Fitting an antibody Fv to a DUF2492 family protein

The surface to be covered lies on a small DUF2492 family protein from Corallincola. It is built from helices and their flanking loops, and it mixes hydrophobic side chains with charged ones, many of them acidic.

Target sequence: MTSIHGHKVLELILSSAPNQSLTELRQLVINNFGADAIYHTCSESDMDLDSLLAFFVARGKVAGDDGALNVDETKICQHH

Starting Fv: VH: EVQLVESGGGLVQPGGSLRLSCAASGYTFTDNDINWVRQAPGKGLEWVGWIDTDTGETTYAADFKRRFTFSLDTSKSTAYLQMNSLRAEDTAVYYCAKLIISFGRGRMALDVWGQGTLVTVSS VL: DIQMTQSPSSLSASVGDRVTITCSASQDILKVVNWYQQKPGKAPKVLIYFAKYLQSGVPSRFSGSGSGTDFTLTISSLQPEDFATYYCQQNFSLKSTFGQGTKVEIK

Predicted structure:
Amino acid sequence: MTSIHGHKVLELILSSAPNQSLTELRQLVINNFGADAIYHTCSESDMDLDSLLAFFVARGKVAGDDGALNVDETKICQHH
Amino acid sequence: EVQLVESGGGLVQPGGSLRLSCAASGYTFTDNDINWVRQAPGKGLEWVGWIDTDTGETTYAADFKRRFTFSLDTSKSTAYLQMNSLRAEDTAVYYCAKLIISFGRGRMALDVWGQGTLVTVSS
Amino acid sequence: DIQMTQSPSSLSASVGDRVTITCSASQDILKVVNWYQQKPGKAPKVLIYFAKYLQSGVPSRFSGSGSGTDFTLTISSLQPEDFATYYCQQNFSLKSTFGQGTKVEIK
Repeated sequence: MTSIHGHKVLELILSSAPNQSLTELRQLVINNFGADAIYHTCSESDMDLDSLLAFFVARGKVAGDDGALNVDETKICQHH
Repeated sequence: EVQLVESGGGLVQPGGSLRLSCAASGYTFTDNDINWVRQAPGKGLEWVGWIDTDTGETTYAADFKRRFTFSLDTSKSTAYLQMNSLRAEDTAVYYCAKLIISFGRGRMALDVWGQGTLVTVSS
Repeated sequence: DIQMTQSPSSLSASVGDRVTITCSASQDILKVVNWYQQKPGKAPKVLIYFAKYLQSGVPSRFSGSGSGTDFTLTISSLQPEDFATYYCQQNFSLKSTFGQGTKVEIK
């Protein structure tokens, strides 16, 4: 299975409804890439979906409270 | 060998102040944040807060925000916990612990703890 | 702040028993849950991180599971050295919290 770059996941979230919950974000990503997909970023590899989402929250790429989560577009380009 | 050693505990009167030290060795001090956790006698673990050892940025649990202050001396690989306006309920063993972060497996855990230092606040 | 509710508060068990401890978060925290073991007079030590991964050197009889809000620590066959207090911890938010602990005692 090919690993999916986290930028593709950020683009998916950004193109969807705003103000989502973590449950909604998981379902969105699973619907598009499958429940067993693996992910990577420029700095991390071999990530499951929860690891990727935790990375996005920890780095501020996804911000807000649960039910009000949005991509911070200013943080997407930090790693090229 | 990675080690954290707390010191500075002791007996203090209510309203008093005390500074705890957390001396780190065996790793690059600025790579891993320091968390403070306390445990009152016979009770569970209570998170006090953390300090980013690279930037000096701090986060405190709400109960401690006004009375406790974290600081660093990076030249000594040491974190400090300044406690002011101490109360009887602050009697506890105080631990420092190293936060390890590895997003590949989502690791965000306190992997190395000091032995703890006892603070007794006696009225 | 995120509350972590741990169950049971204490239990008595015999060597060889299967032990299960649960922890519930007040909101979705993905899998950002750690489990710690603490013996009397000692500092805690991490057993499990990210809900399911064993820390290096931890025996394979320990396992963790869960995602979202409900998490479980299991000891498949309790050993004499496993009588201790166990804590869950969420580190999902900037303000971390611990569960209240579960004391595992010899029956």

None of these binders has been made or assayed, and all structures and binding effects are computed. Numbering runs sequentially along each chain. Antibody residues are marked heavy or light. The starting Fv cannot be placed reliably on the target.

In round 1, light L30->H/F50->H is predicted to diminish binding. The mutations replace hydrophobic side chains in CDR-L1 and CDR-L2 with more polar histidines. Losing nonpolar surface may be the cost, but neither design has a dependable pose to show it.

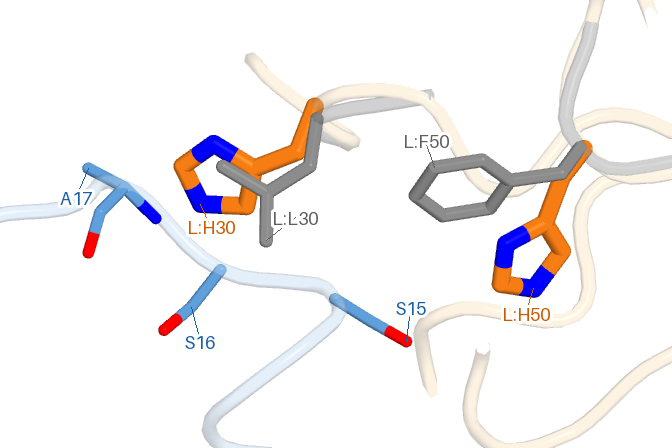
Light L30->H/F50->H, with the old binder overlaid on the new pose, shows old side chains in gray, new ones in orange and target S15, S16 and A17 in blue. These views use one predicted model apiece and draw its polar contacts as dashes; the text follows the consensus of the predictions, so the two can differ.

Round 2 tries light D28->S, which is expected to reduce affinity. Serine removes a negative charge from CDR-L1, though the placement remains too uncertain to name a lost partner.

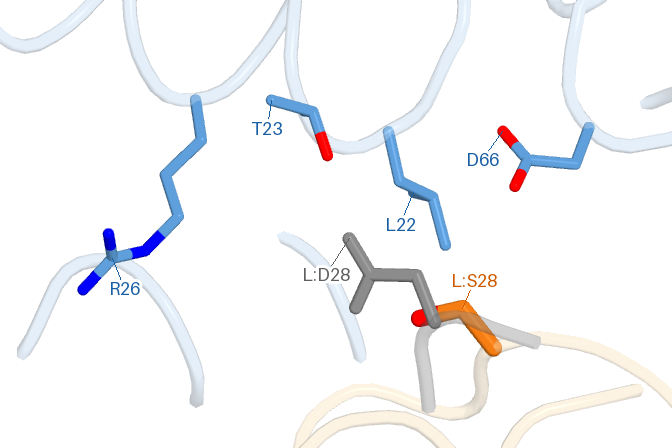
Light D28->S is shown with target L22, T23, R26 and D66.

With heavy G104->I and light L30->E, the round 3 variant is predicted to bind more weakly. CDR-H3 trades a flexible glycine for a branched residue, and CDR-L1 gains a charge. Either could be responsible, and the pose is still unresolved.

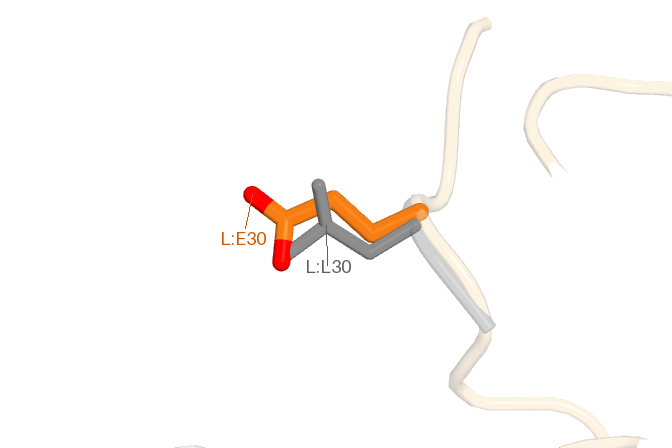
Light L30->E appears with the old binder overlaid on the new pose and no target residue near enough to draw.

Round 4, heavy F103->V/G104->L, is expected to give a weaker binder. CDR-H3 loses an aromatic ring and gains bulk next door, with no trustworthy contacts to separate the effects.

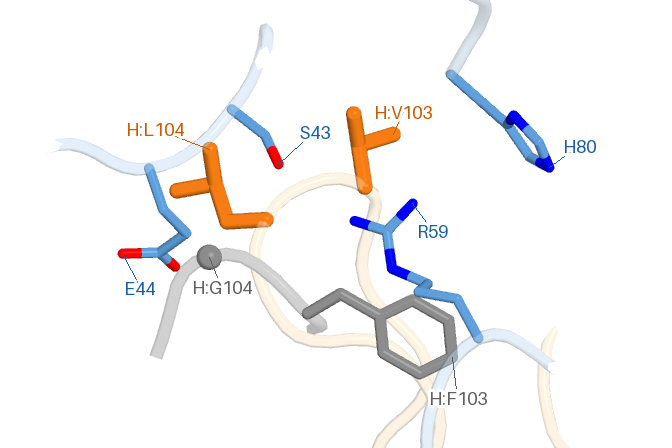
Heavy F103->V/G104->L is shown with target S43, E44, R59 and H80, the old binder overlaid on the new pose.

In round 5, heavy R105->P with light L30->M is predicted to diminish binding. Proline removes a charge and constrains the CDR-H3 backbone, while methionine makes the CDR-L1 side chain more flexible. The model is too uncertain to say which matters.

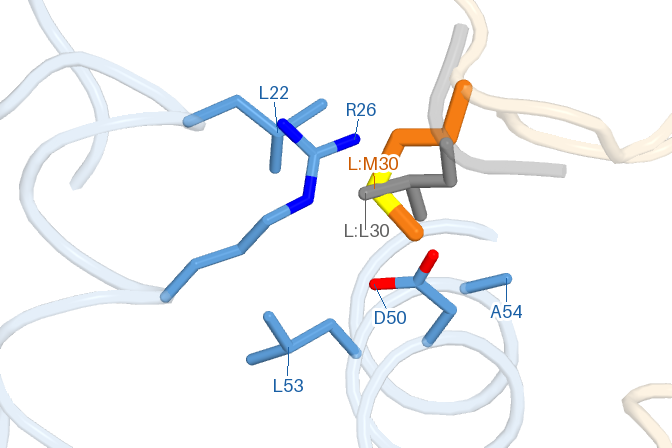
Light L30->M is shown with target L22, R26, D50, L53 and A54.

Heavy F103->V/G104->A, in round 6, is expected to reduce affinity, again without a settled pose. Since alanine does not rescue the pair from round 4, the bulk of leucine is probably not the whole problem. Loss of the ring or of glycine's freedom could account for both results.

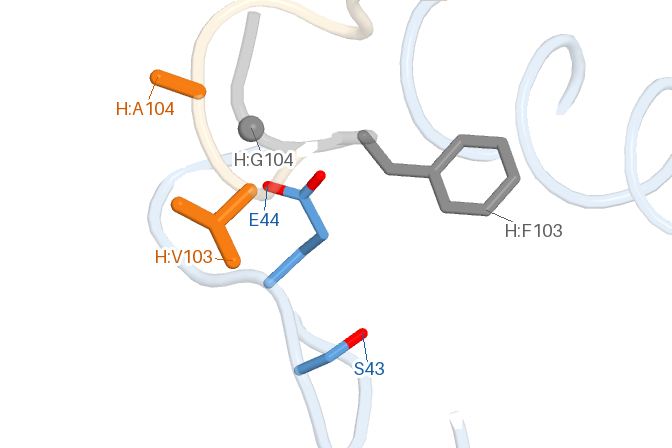
Heavy F103->V/G104->A is shown with target S43 and E44, the old binder overlaid on the new pose.

Round 7 makes heavy R105->F alone, and predicted binding is about unchanged. This CDR-H3 position accepts a ring in place of a positive charge, but the Fv still has no reliable placement. The starting sequence remains the best design so far.

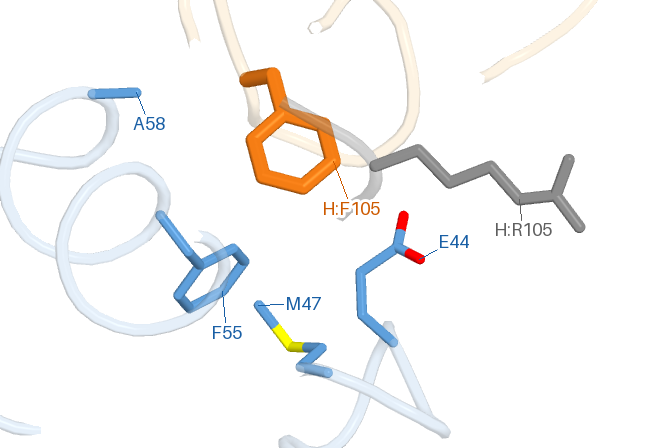
Heavy R105->F is shown with target E44, M47, F55 and A58, the old binder overlaid on the new pose.

Round 8 combines heavy R105->F with light S93->R, and the variant is predicted to bind more tightly. A credible pose now emerges. Heavy F105 rests against target D46, while light R93 in CDR-L3 lies against target V57 and hydrogen bonds to the backbone of target G64. Arginine suits such a spot because its long stem can cover a hydrophobic side chain while its tip reaches a backbone carbonyl. As the heavy mutation alone is neutral, the arginine probably makes the difference, though it may need its partner. Both are carried forward.

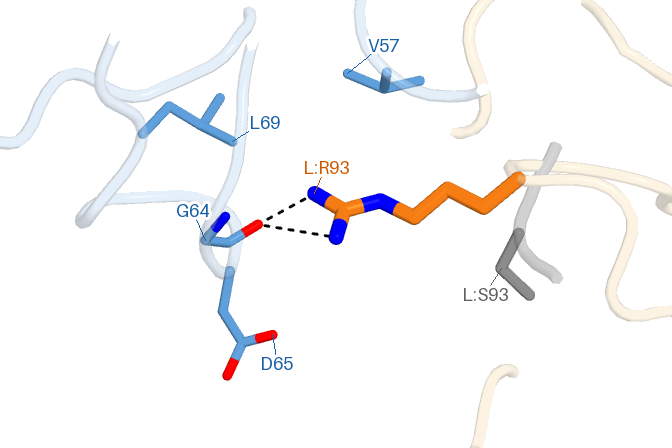
Light S93->R is shown with target V57, G64, D65 and L69, the old binder overlaid on the new pose.

In round 9, heavy A109->E with light L30->I is expected to enhance affinity. Heavy position 109 in CDR-H3 makes no consistent target contact before or after. Light I30 touches the same target residues as the leucine, L22, D50, L53 and A54, a largely nonpolar patch suited to either isomer. Nearby, light K31 moves its salt bridge from target D48 to D50, which it previously only packed against, and light F50 loses contact with target S51. The new branching may reseat CDR-L1, but neither mutation is tested alone. Both enter the best design so far.

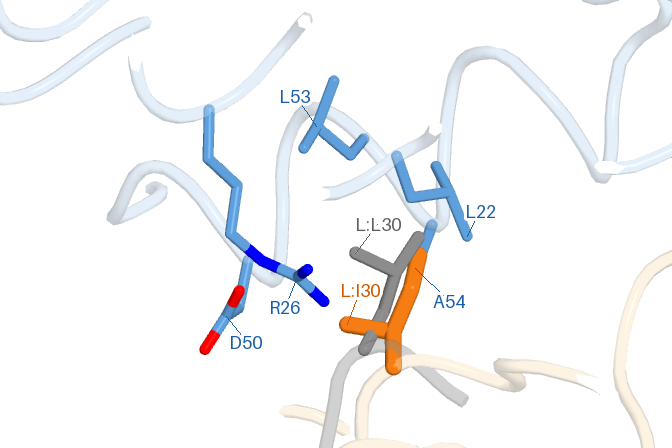
Light L30->I is shown with target L22, R26, D50, L53 and A54.

Round 10 tests heavy F103->Y, which is expected to make a weaker binder. The phenylalanine nestles among target E44, M47, A54, F55 and A58, and its backbone hydrogen bonds to target E44 and S51. Tyrosine loses the bond to S51 and the contacts with M47 and A54. Its hydroxyl probably keeps the ring from settling into these mostly hydrophobic surroundings, so phenylalanine stays.

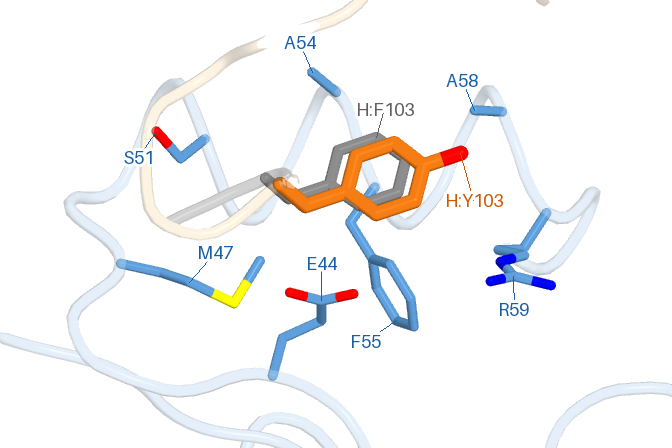
Heavy F103->Y is shown with target E44, M47, S51, A54, F55, A58 and R59.

In round 11, heavy I101->Y with light R93->T is predicted to diminish binding sharply. Heavy I101 in CDR-H3 only grazes target R59, and tyrosine merely brushes target E44, A58 and R59. The short threonine gives up the arginine's hold on target V57 and G64. Light F50 also loses target D50, and light L94 loses target A58. The contacts point toward the light mutation, although the pair cannot settle the question.

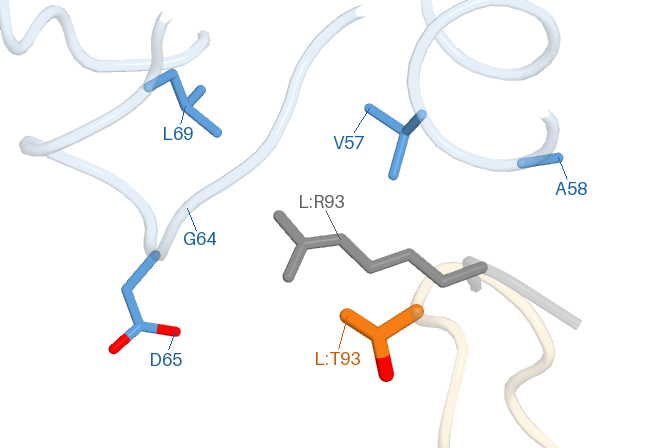
Light R93->T is shown with target V57, A58, G64, D65 and L69.

Round 12 makes light R93->G alone, and the variant is predicted to bind far more weakly. The contacts with target V57 and G64 vanish, and light L94 again leaves target A58. Removing the arginine is thus enough for a large predicted loss, suggesting that it both grips the target and positions its neighbor. Light R93 is retained.

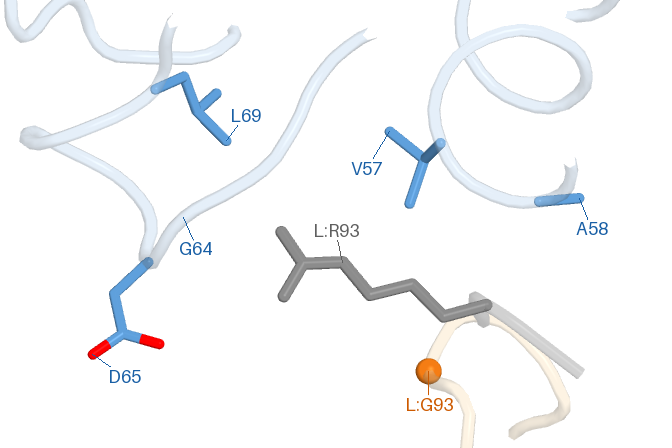
Light R93->G is shown with target V57, A58, G64, D65 and L69.

Light D28->W/K31->D, in round 13, is expected to reduce affinity greatly. Beforehand, light D28 touches target L22 and forms a salt bridge with target R26, despite the like charge of target D66 nearby, and light K31 pairs with target D50. Afterward, no reliable pose remains. Tryptophan cannot keep the first salt bridge, and aspartate would repel the partner in the second, so either mutation could do the damage. Neither is kept.

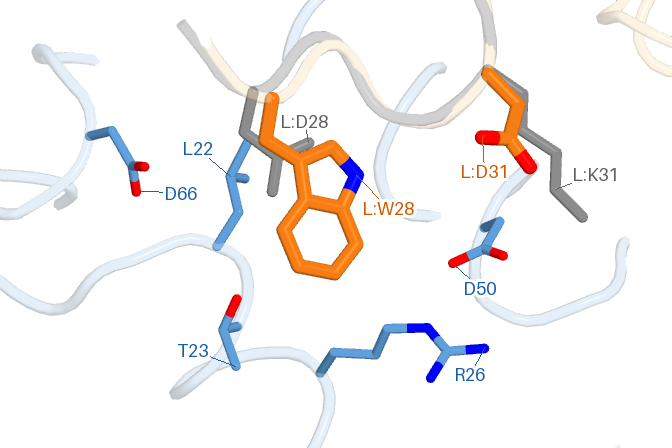
Light D28->W/K31->D is shown with target L22, T23, R26, D50 and D66.

Round 14 introduces light F92->L, which is predicted to boost binding. The phenylalanine in CDR-L3 contacts target L22 and V57, whereas leucine keeps only V57, and heavy M108 loses its contact with target A54. A smaller hydrophobic residue may fit with less strain, but the contacts do not explain the gain. This variant becomes the best design so far.

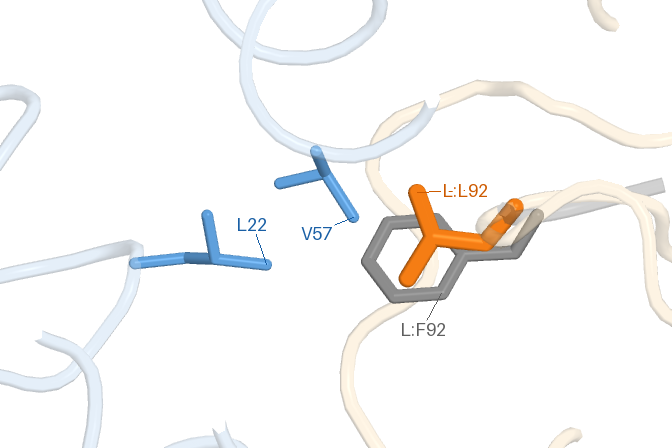
Light F92->L is shown with target L22 and V57.

With heavy I101->R, the round 15 variant is expected to be a much weaker binder. The isoleucine's glancing contact with target R59 disappears, and arginine finds no lasting partner. Contacts shift along the loop: heavy S102 and the backbone of heavy G104 gain hydrogen bonds to target E44, and heavy M108 regains target A54. Heavy F103, however, loses its packing against target E44 and A54 and its backbone bond to target S51. A larger residue, here also a positive charge near target R59, may unseat that ring at a cost the new bonds do not repay.

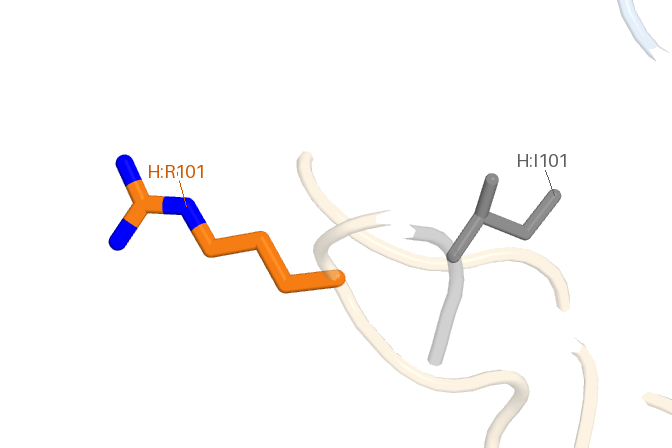
Heavy I101->R appears with the old binder overlaid on the new pose and no target residue near enough to draw.

In round 16, light D28->H/I30->W is predicted to diminish binding severely. In the best design so far, light D28 lies against target L22 and near target D66, and light I30 covers target L22, D50, L53 and A54. The variant can no longer be placed with confidence. Tryptophan may be too large for that patch, but the loss of the aspartate could also contribute.

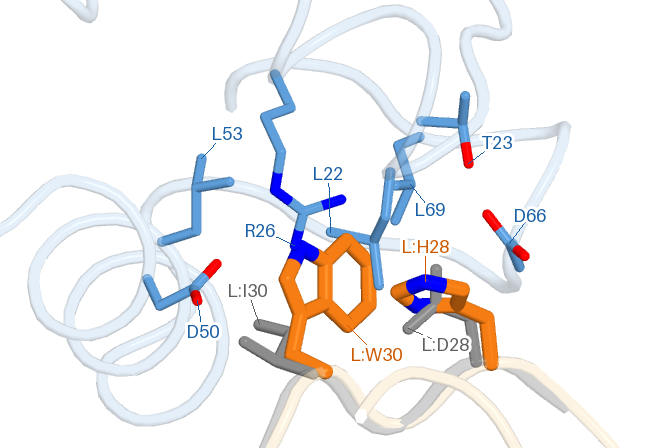
Light D28->H/I30->W is shown with target L22, T23, R26, D50, L53, D66 and L69, the variant overlaid on the earlier design's pose.

The best design overall comes from round 14 and carries heavy R105->F/A109->E and light L30->I/F92->L/S93->R. It is predicted to bind far more tightly than the starting Fv, and its interface is modelled with confidence.

Final Fv: VH: EVQLVESGGGLVQPGGSLRLSCAASGYTFTDNDINWVRQAPGKGLEWVGWIDTDTGETTYAADFKRRFTFSLDTSKSTAYLQMNSLRAEDTAVYYCAKLIISFGFGRMELDVWGQGTLVTVSS VL: DIQMTQSPSSLSASVGDRVTITCSASQDIIKVVNWYQQKPGKAPKVLIYFAKYLQSGVPSRFSGSGSGTDFTLTISSLQPEDFATYYCQQNLRLKSTFGQGTKVEIK

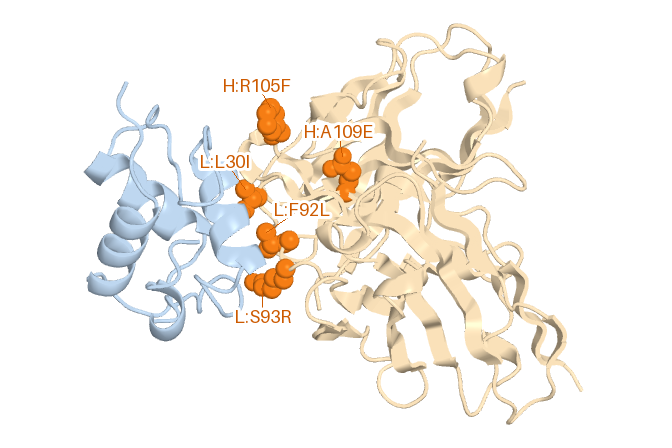
The whole final complex shows the target in pale blue, the binder in pale orange and the side chains that differ from the start as orange spheres.

Against this target, the predictions favor fitted hydrophobic side chains on the helices, supported by specific polar contacts. Heavy 103 is best as phenylalanine, lying against target E44, A54, F55, A58 and R59 with backbone hydrogen bonds to target E44 and S51. Light 93 calls for the reach of arginine, spanning target V57 and the backbone of target G64. Medium aliphatic residues suit light 30, over target L22, L53 and A54, and light 92, beside target V57, while light L94 covers target A58. Light K31 and light F50 meet target D50 through a salt bridge and packing, respectively, and light 28 is best left as aspartate beside target L22.

The predictions disfavor a short residue at light 93, a hydroxyl on the heavy 103 ring and arginine at heavy 101, even though that position hardly reaches the target. With less certainty, because these mutations come only in pairs, they also argue against polar or very bulky residues at light 30, a reversed charge at light 31 and replacement of heavy G104.